The target was a bacterial KTSC domain-containing protein.

Target sequence: MEKYLNKSGNSGVEAYDIGLDYIKVKFKTSSLIYVYTYKIPGVREVNLMKGLAQQGLGLSTYISQHIKTNFERTE

Starting nanobody, numbered sequentially along the chain: EVQLVESGGGLVQPGGSLRLSCAASGRTSNAIQVGWYRQAPGKGRELVAGIVPRFGKTGYADSVKGRFTISRDNAKNTLYLQMNSLRPEDTAVYYCAFLILTSDGGRPSVYYYWGQGTLVTVSS

Folding the sequences together gives this model.
Amino acid sequence: MEKYLNKSGNSGVEAYDIGLDYIKVKFKTSSLIYVYTYKIPGVREVNLMKGLAQQGLGLSTYISQHIKTNFERTE
Amino acid sequence: EVQLVESGGGLVQPGGSLRLSCAASGRTSNAIQVGWYRQAPGKGRELVAGIVPRFGKTGYADSVKGRFTISRDNAKNTLYLQMNSLRPEDTAVYYCAFLILTSDGGRPSVYYYWGQGTLVTVSS
Repeated sequence: MEKYLNKSGNSGVEAYDIGLDYIKVKFKTSSLIYVYTYKIPGVREVNLMKGLAQQGLGLSTYISQHIKTNFERTE
Repeated sequence: EVQLVESGGGLVQPGGSLRLSCAASGRTSNAIQVGWYRQAPGKGRELVAGIVPRFGKTGYADSVKGRFTISRDNAKNTLYLQMNSLRPEDTAVYYCAFLILTSDGGRPSVYYYWGQGTLVTVSS
């Protein structure tokens, strides 16, 4: 997984992994890896999450406000 | 803005090979993911292969894994798809696509840029 840059300094996101049709997110306070796919939550949401993850700003906020618990699975 | 031009499509027999090229121009430094899609007659576009440029990570659809190889020549700003062991079901228009991070009214946004497509026909 790639380290989240955390430009705000206060994000709960630790790391992410961008794949062909998914993004995986690891949060600092959980041992679980959350898997967001083109199926759940969807293409538009996942592509924006990929962009926010690479930017290092706004990913945690986007998840908490727009995605919430709408992930396909945990690992 | 980004412009993409595909080339290398054609008619090939089953079991044959083709190499597709995608010449990119414009501002591509913000590409999140670059890749190849295809669309068979009467079907939607499907993602075939992709690269995450920042990390050099590649991925393939199950239907092409082991037969297709995606690669990139950074000096030429060109994306390639080497297609081996072609089958009739690989017949489609192949599109190069770049997913670009952009700004919409100061907010982060993403946009796909597409090429015009190149036709691949696999038939005896």

All structures and binding changes here were predicted by computation, and none was confirmed by measurement.

In the first round, I32P with G50K was predicted to leave the nanobody a far weaker binder. Its CDR1 residue Ile32 had rested against target Lys50 and Gly51, while Gly50 in CDR2 grazed target Leu20. The variant could not be placed reliably, so neither mutation could be singled out, and the starting design remained the parent sequence.

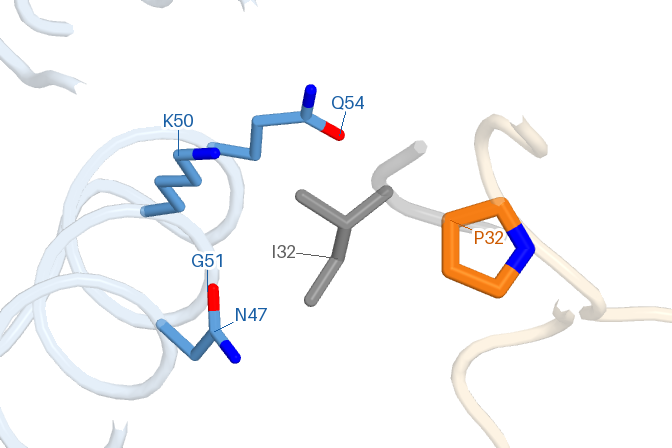
I32P, overlaid on the earlier pose, is shown near target Asn47, Lys50, Gly51 and Gln54, with the old side chain gray, the new one orange and target residues blue. In every panel, a dashed line is a polar contact in that particular model; the text counts only contacts that most of the models share.

My read on the next mutation, I100L, was a probable gain in predicted affinity. Neither side chain at this CDR3 position held a steady contact, but binder Tyr112 gained a hydrogen bond to target Asn47. The leucine may have acted indirectly, by adjusting the loop. It joined the parent sequence.

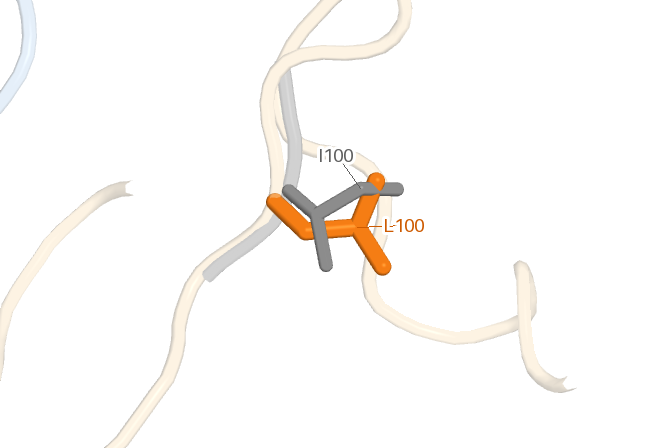
I100L is shown, with no target residue close enough to draw.

Set against that parent sequence, P108T underperformed in the prediction. In CDR3, proline had leaned on target Leu52, and threonine reached Gly51 and Gln55 too. However, hydrogen bonds from binder Tyr112 and the Ile32 backbone disappeared. Proline's rigid ring may have helped position the loop, and it stayed.

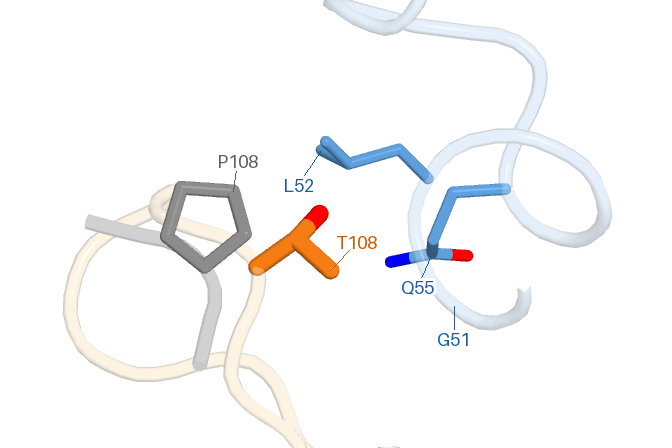
P108T is shown with target Gly51, Leu52 and Gln55.

Pairing I32Q with P108F made the modelled interaction much weaker. Gln32 traded isoleucine's contacts for hydrogen bonds to the backbone of target Asn47 and Gly51, though it still touched Lys50. Phe108 spanned target Leu52 and Gln55. Meanwhile, binder Lys57 lost contacts with target Ile18 and Tyr22, suggesting that the additions disturbed the fit elsewhere. Both were dropped.

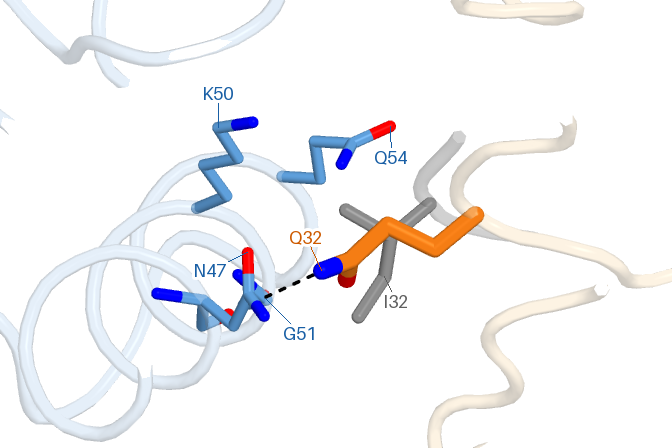
I32Q is shown with target Asn47, Lys50, Gly51 and Gln54.

Y112E left the nanobody a weaker predicted binder. Tyrosine had hydrogen-bonded to target Asn47, which glutamate only brushed. The shorter, charged side chain probably could not present a bonding group in the same place, and tyrosine was retained.

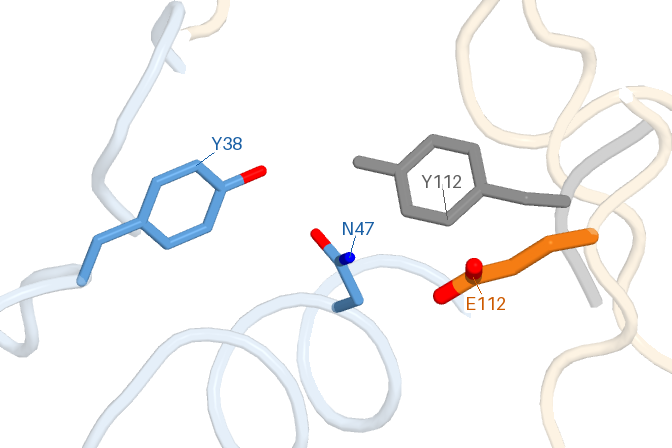
Y112E is shown with target Tyr38 and Asn47.

G50R with Y112D read as a large loss in computed affinity. Where glycine had made little contact, arginine bonded to the backbone of target Ile18 and Gly19. But binder Gln33 lost its bond to target Leu20, and binder Val52 left Ile18, which suggested crowding. Asp112 also gave up the bond to target Asn47. Neither mutation was kept.

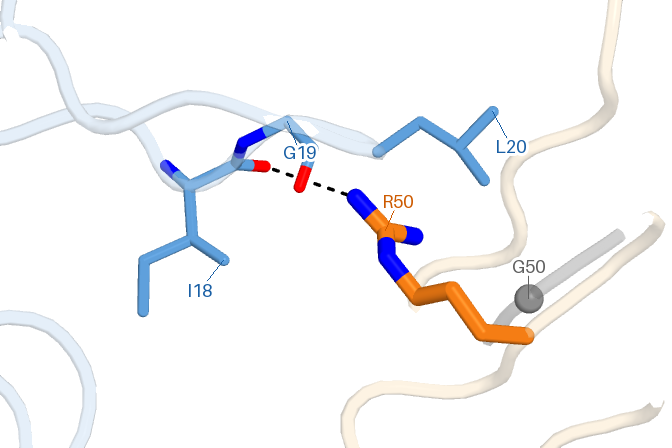
G50R is shown with target Ile18, Gly19 and Leu20.

R54K with S103T was predicted to outperform the parent sequence. In CDR2, Lys54 preserved arginine's positive charge and its contact with target Gln54, and added a hydrogen bond to that residue's backbone. CDR3 position 103 had no lasting contact before or after. The bond was a plausible explanation, though neither mutation was tried alone. Both were carried forward.

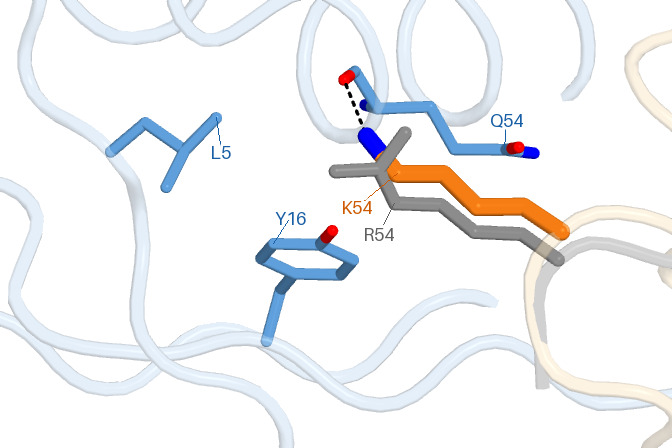
R54K is shown with target Leu5, Tyr16 and Gln54.

Relative to the updated parent sequence, L101F with Y112F weakened the modelled interaction. CDR3's Leu101 had covered target Gly51 and Gln55, and phenylalanine extended this to Leu48 and Leu52. Phe112, lacking tyrosine's hydroxyl, could not bond to target Asn47. The wider nonpolar contact may not have repaid that loss, and the pair was discarded.

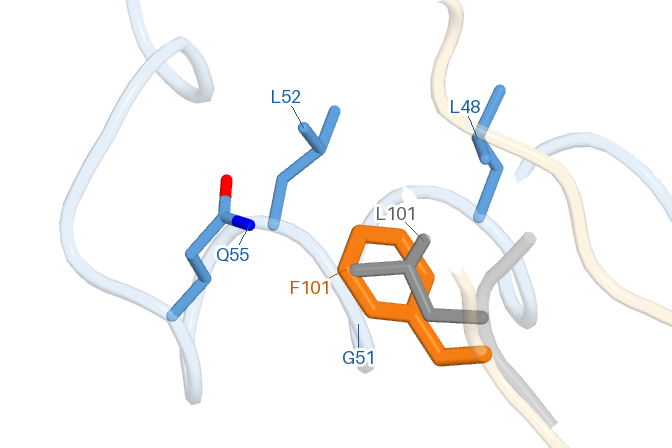
L101F is shown with target Leu48, Gly51, Leu52 and Gln55.

K54S with S109F was expected to leave a weaker binder. Ser54 still hydrogen-bonded to target Gln54 but lacked lysine's packing and backbone bond. In CDR3, Ser109 had skimmed target Arg44 and Leu48, and phenylalanine merely skimmed Leu48, so its large ring apparently found little to bury against. Binder Ile32 and Gln33 also lost contacts. The parent sequence stood.

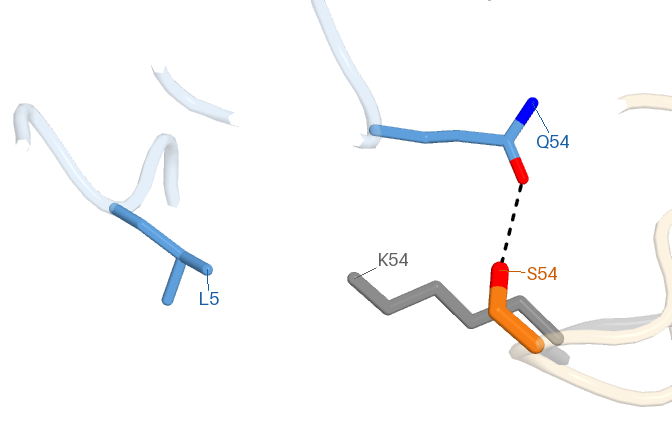
K54S is shown with target Leu5 and Gln54.

P108T, now tried on the parent sequence carrying Lys54 and Thr103, read as a large loss in predicted affinity. Threonine kept the contact with target Leu52 and hydrogen-bonded to Gln55. Once again, binder Ile32 and Tyr112 lost their bonds, and binder Lys57 stopped packing against target Ile18. The repetition suggested that threonine unsettled distant contacts, and proline remained.

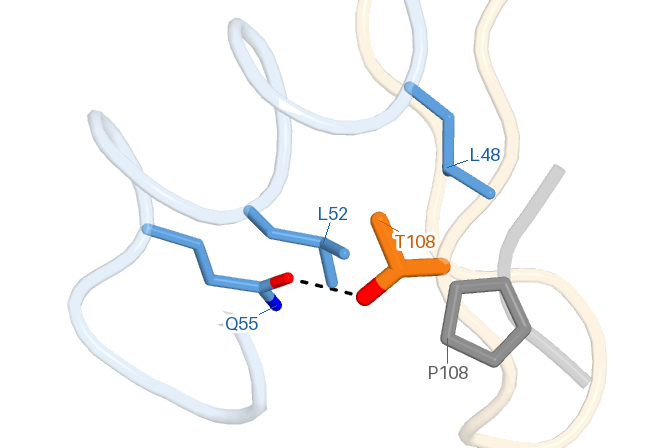
P108T is shown with target Leu48, Leu52 and Gln55.

F55L with V110L roughly matched the parent sequence in the prediction. In CDR2, Leu55 kept phenylalanine's contact with target Glu2 but lost Tyr16. In CDR3, Leu110 added target Arg44 to valine's contacts with Asn47 and Leu48. Gains and losses may have cancelled, and neither mutation was adopted.

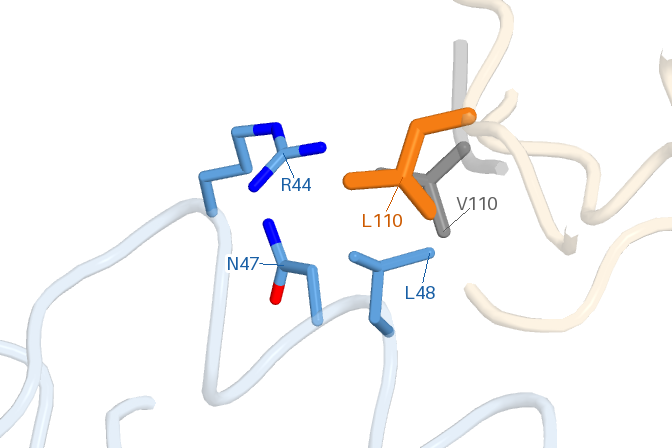
V110L is shown with target Arg44, Asn47 and Leu48.

Together, K54N and K57W made the computed interaction far weaker. Asn54 retained only a hydrogen bond to target Gln54. CDR2's Lys57 had formed a salt bridge with target Asp17 and both bonded to and lain against Ile18, whereas tryptophan held no stable contact. Losing that charge pairing was probably the larger cost. Both lysines stayed.

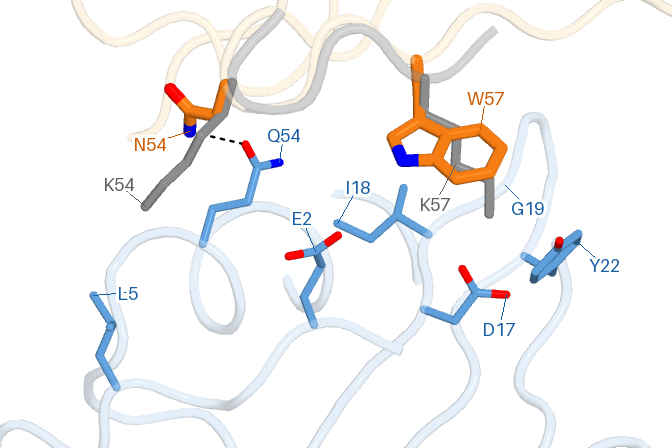
K57W and K54N are shown with target Glu2, Leu5, Asp17, Ile18, Gly19, Tyr22 and Gln54.

F55S with V110A left the nanobody a weaker predicted binder. Ser55 lost target Tyr16 and scarcely reached Glu2, while Ala110 kept Asn47 but lost Leu48. Binder Lys57 also let go of target Ile18. Shrinking both side chains probably removed too much supporting surface, and the pair was set aside.

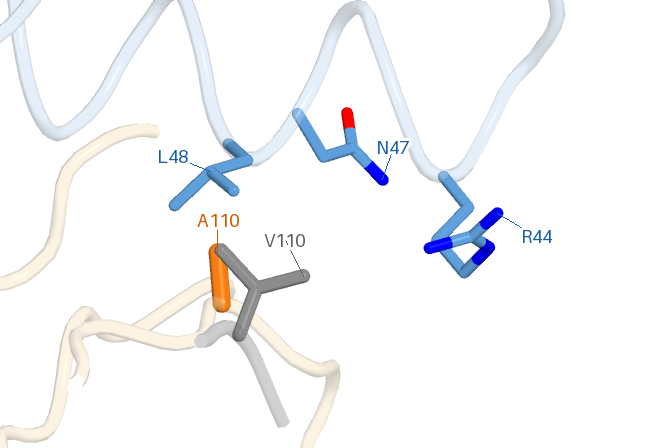
V110A is shown with target Arg44, Asn47 and Leu48.

I read G50N with F55T as a probable gain in modelled affinity. Asparagine turned glycine's glancing contact with target Leu20 into packing and a backbone hydrogen bond. Binder Gln33 shifted its own bond from Leu20 to target Gly19 and settled against target Ile18 and Lys50. Thr55 kept target Glu2 but not Tyr16, and binder Lys54 lost its hold on target Gln54. The tighter network around Asn50 seemed the likelier benefit, although the two mutations were not separated. Both entered the parent sequence.

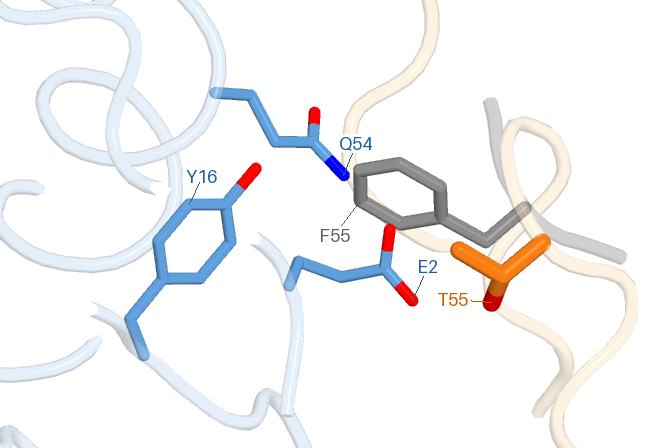
F55T is shown with target Glu2, Tyr16 and Gln54.

Against this parent sequence, K57T with V110L was predicted to underperform badly. Short, uncharged threonine lost the salt bridge to target Asp17 and the bonds to Ile18 and Tyr22. Leu110 touched target Asn47 and Leu48, as valine had. Since V110L had appeared in a neutral pair earlier, suspicion fell mainly on losing Lys57. Neither mutation was kept.

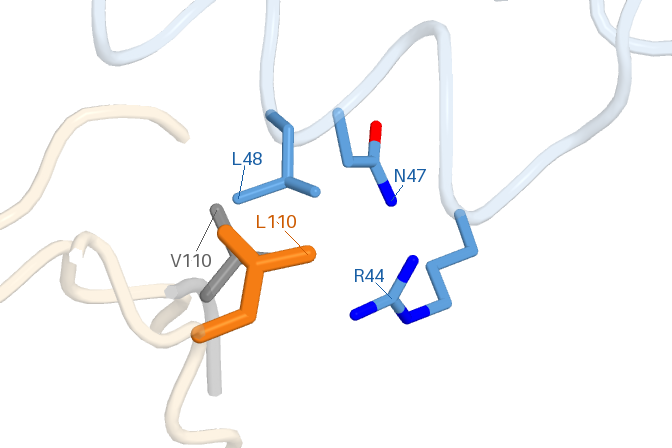
V110L is shown with target Arg44, Asn47 and Leu48.

N50R made the modelled interaction much weaker. Arginine bonded to the backbone of target Gly19 instead of Leu20 and brought its positive charge close to target Lys50. Binder Gln33 lost contacts with target Ile18, Gly19 and Lys50. Repulsion and crowding were both plausible, consistent with the earlier pairs containing lysine or arginine here. Asparagine stayed.

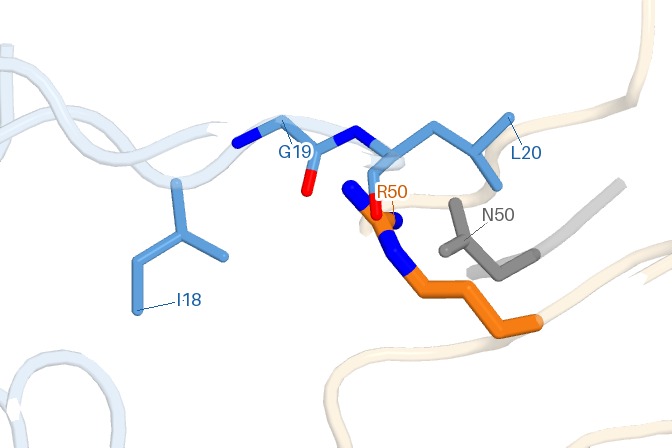
N50R is shown with target Ile18, Gly19 and Leu20.

L101P with P108L was predicted to leave an about equally good binder. Pro101 gave up target Gly51 and Gln55, but Leu108 covered both, along with Leu48 and Leu52. One CDR3 position apparently took over the other's job, perhaps also offsetting the loss of binder Tyr112's bond and some Gln33 packing. The parent sequence was unchanged.

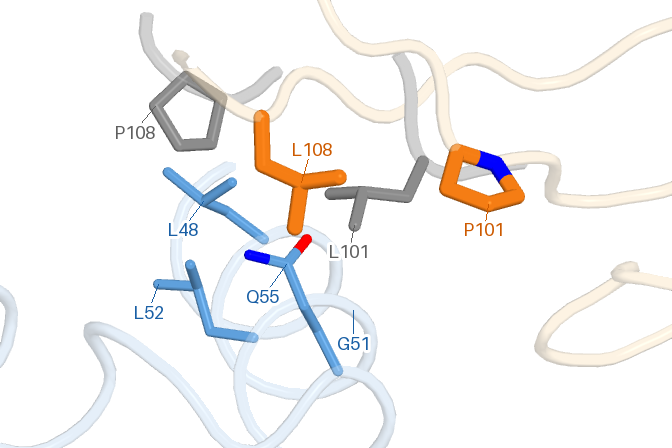
P108L and L101P are shown with target Leu48, Gly51, Leu52 and Gln55.

G59R with L101G read as a large loss in computed affinity. In CDR2, where glycine had hardly met target Leu20, Arg59 pressed against it and bonded to Tyr22. Gly101 abandoned target Gly51 and Gln55. The nanobody shifted on the target, and binder Ile32, Gln33 and Asn50 lost hydrogen bonds. Either the added bulk or the missing leucine could have moved it, and both mutations were dropped.

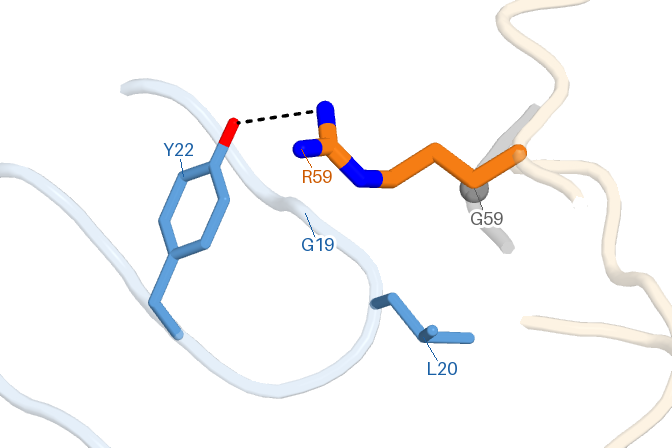
G59R is shown with target Gly19, Leu20 and Tyr22.

N50H underperformed the parent sequence in the prediction. Histidine preserved the contact and backbone bond with target Leu20 and also touched Gly19. Yet binder Gln33, while gaining a bond to target Tyr38, lost the same contacts it had with N50R. The ring probably crowded its neighbour, so asparagine was retained.

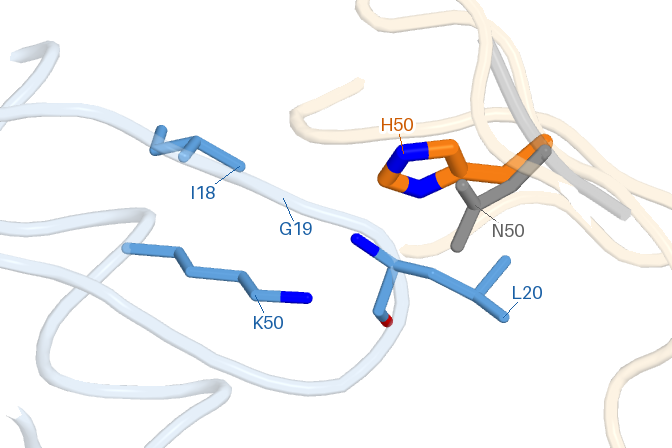
N50H is shown with target Ile18, Gly19, Leu20 and Lys50.

The best design overall carried G50N, R54K, F55T, I100L and S103T. It was predicted to bind far better than the start, with a confidently modelled interface.

Final sequence: EVQLVESGGGLVQPGGSLRLSCAASGRTSNAIQVGWYRQAPGKGRELVANIVPKTGKTGYADSVKGRFTISRDNAKNTLYLQMNSLRPEDTAVYYCAFLLLTTDGGRPSVYYYWGQGTLVTVSS

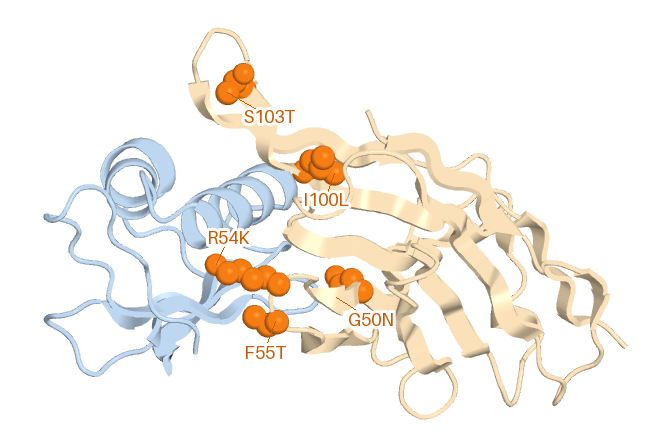
The final complex is shown with the target pale blue, the binder pale orange and side chains that differ from the start as orange spheres.

Along the target's stretch from Asp17 to Tyr22, the predictions favored precisely fitted polar side chains. Binder Lys57 supplied a long, positive partner for Asp17 and bonds to Ile18 and Tyr22. Compact Asn50 bonded to the target backbone while leaving room for Gln33, with binder Val52 and framework Leu47 covering target Ile18 and Leu20.

On the target helix from Asn47 to Gln55, they favored mostly nonpolar side chains at binder Ile32, Leu99, Leu101, Pro108 and Val110, plus Tyr112's hydroxyl for target Asn47. Leucine at binder position 100 helped without a steady contact, and position 55 did not need an aromatic ring.

The predictions argued against bulky or positive residues at binder position 50, threonine at 108, acidic residues at 112, and replacing Lys57 or Ile32, though several of these were tried only in pairs. Above all, they favored new contacts that left the existing network largely intact.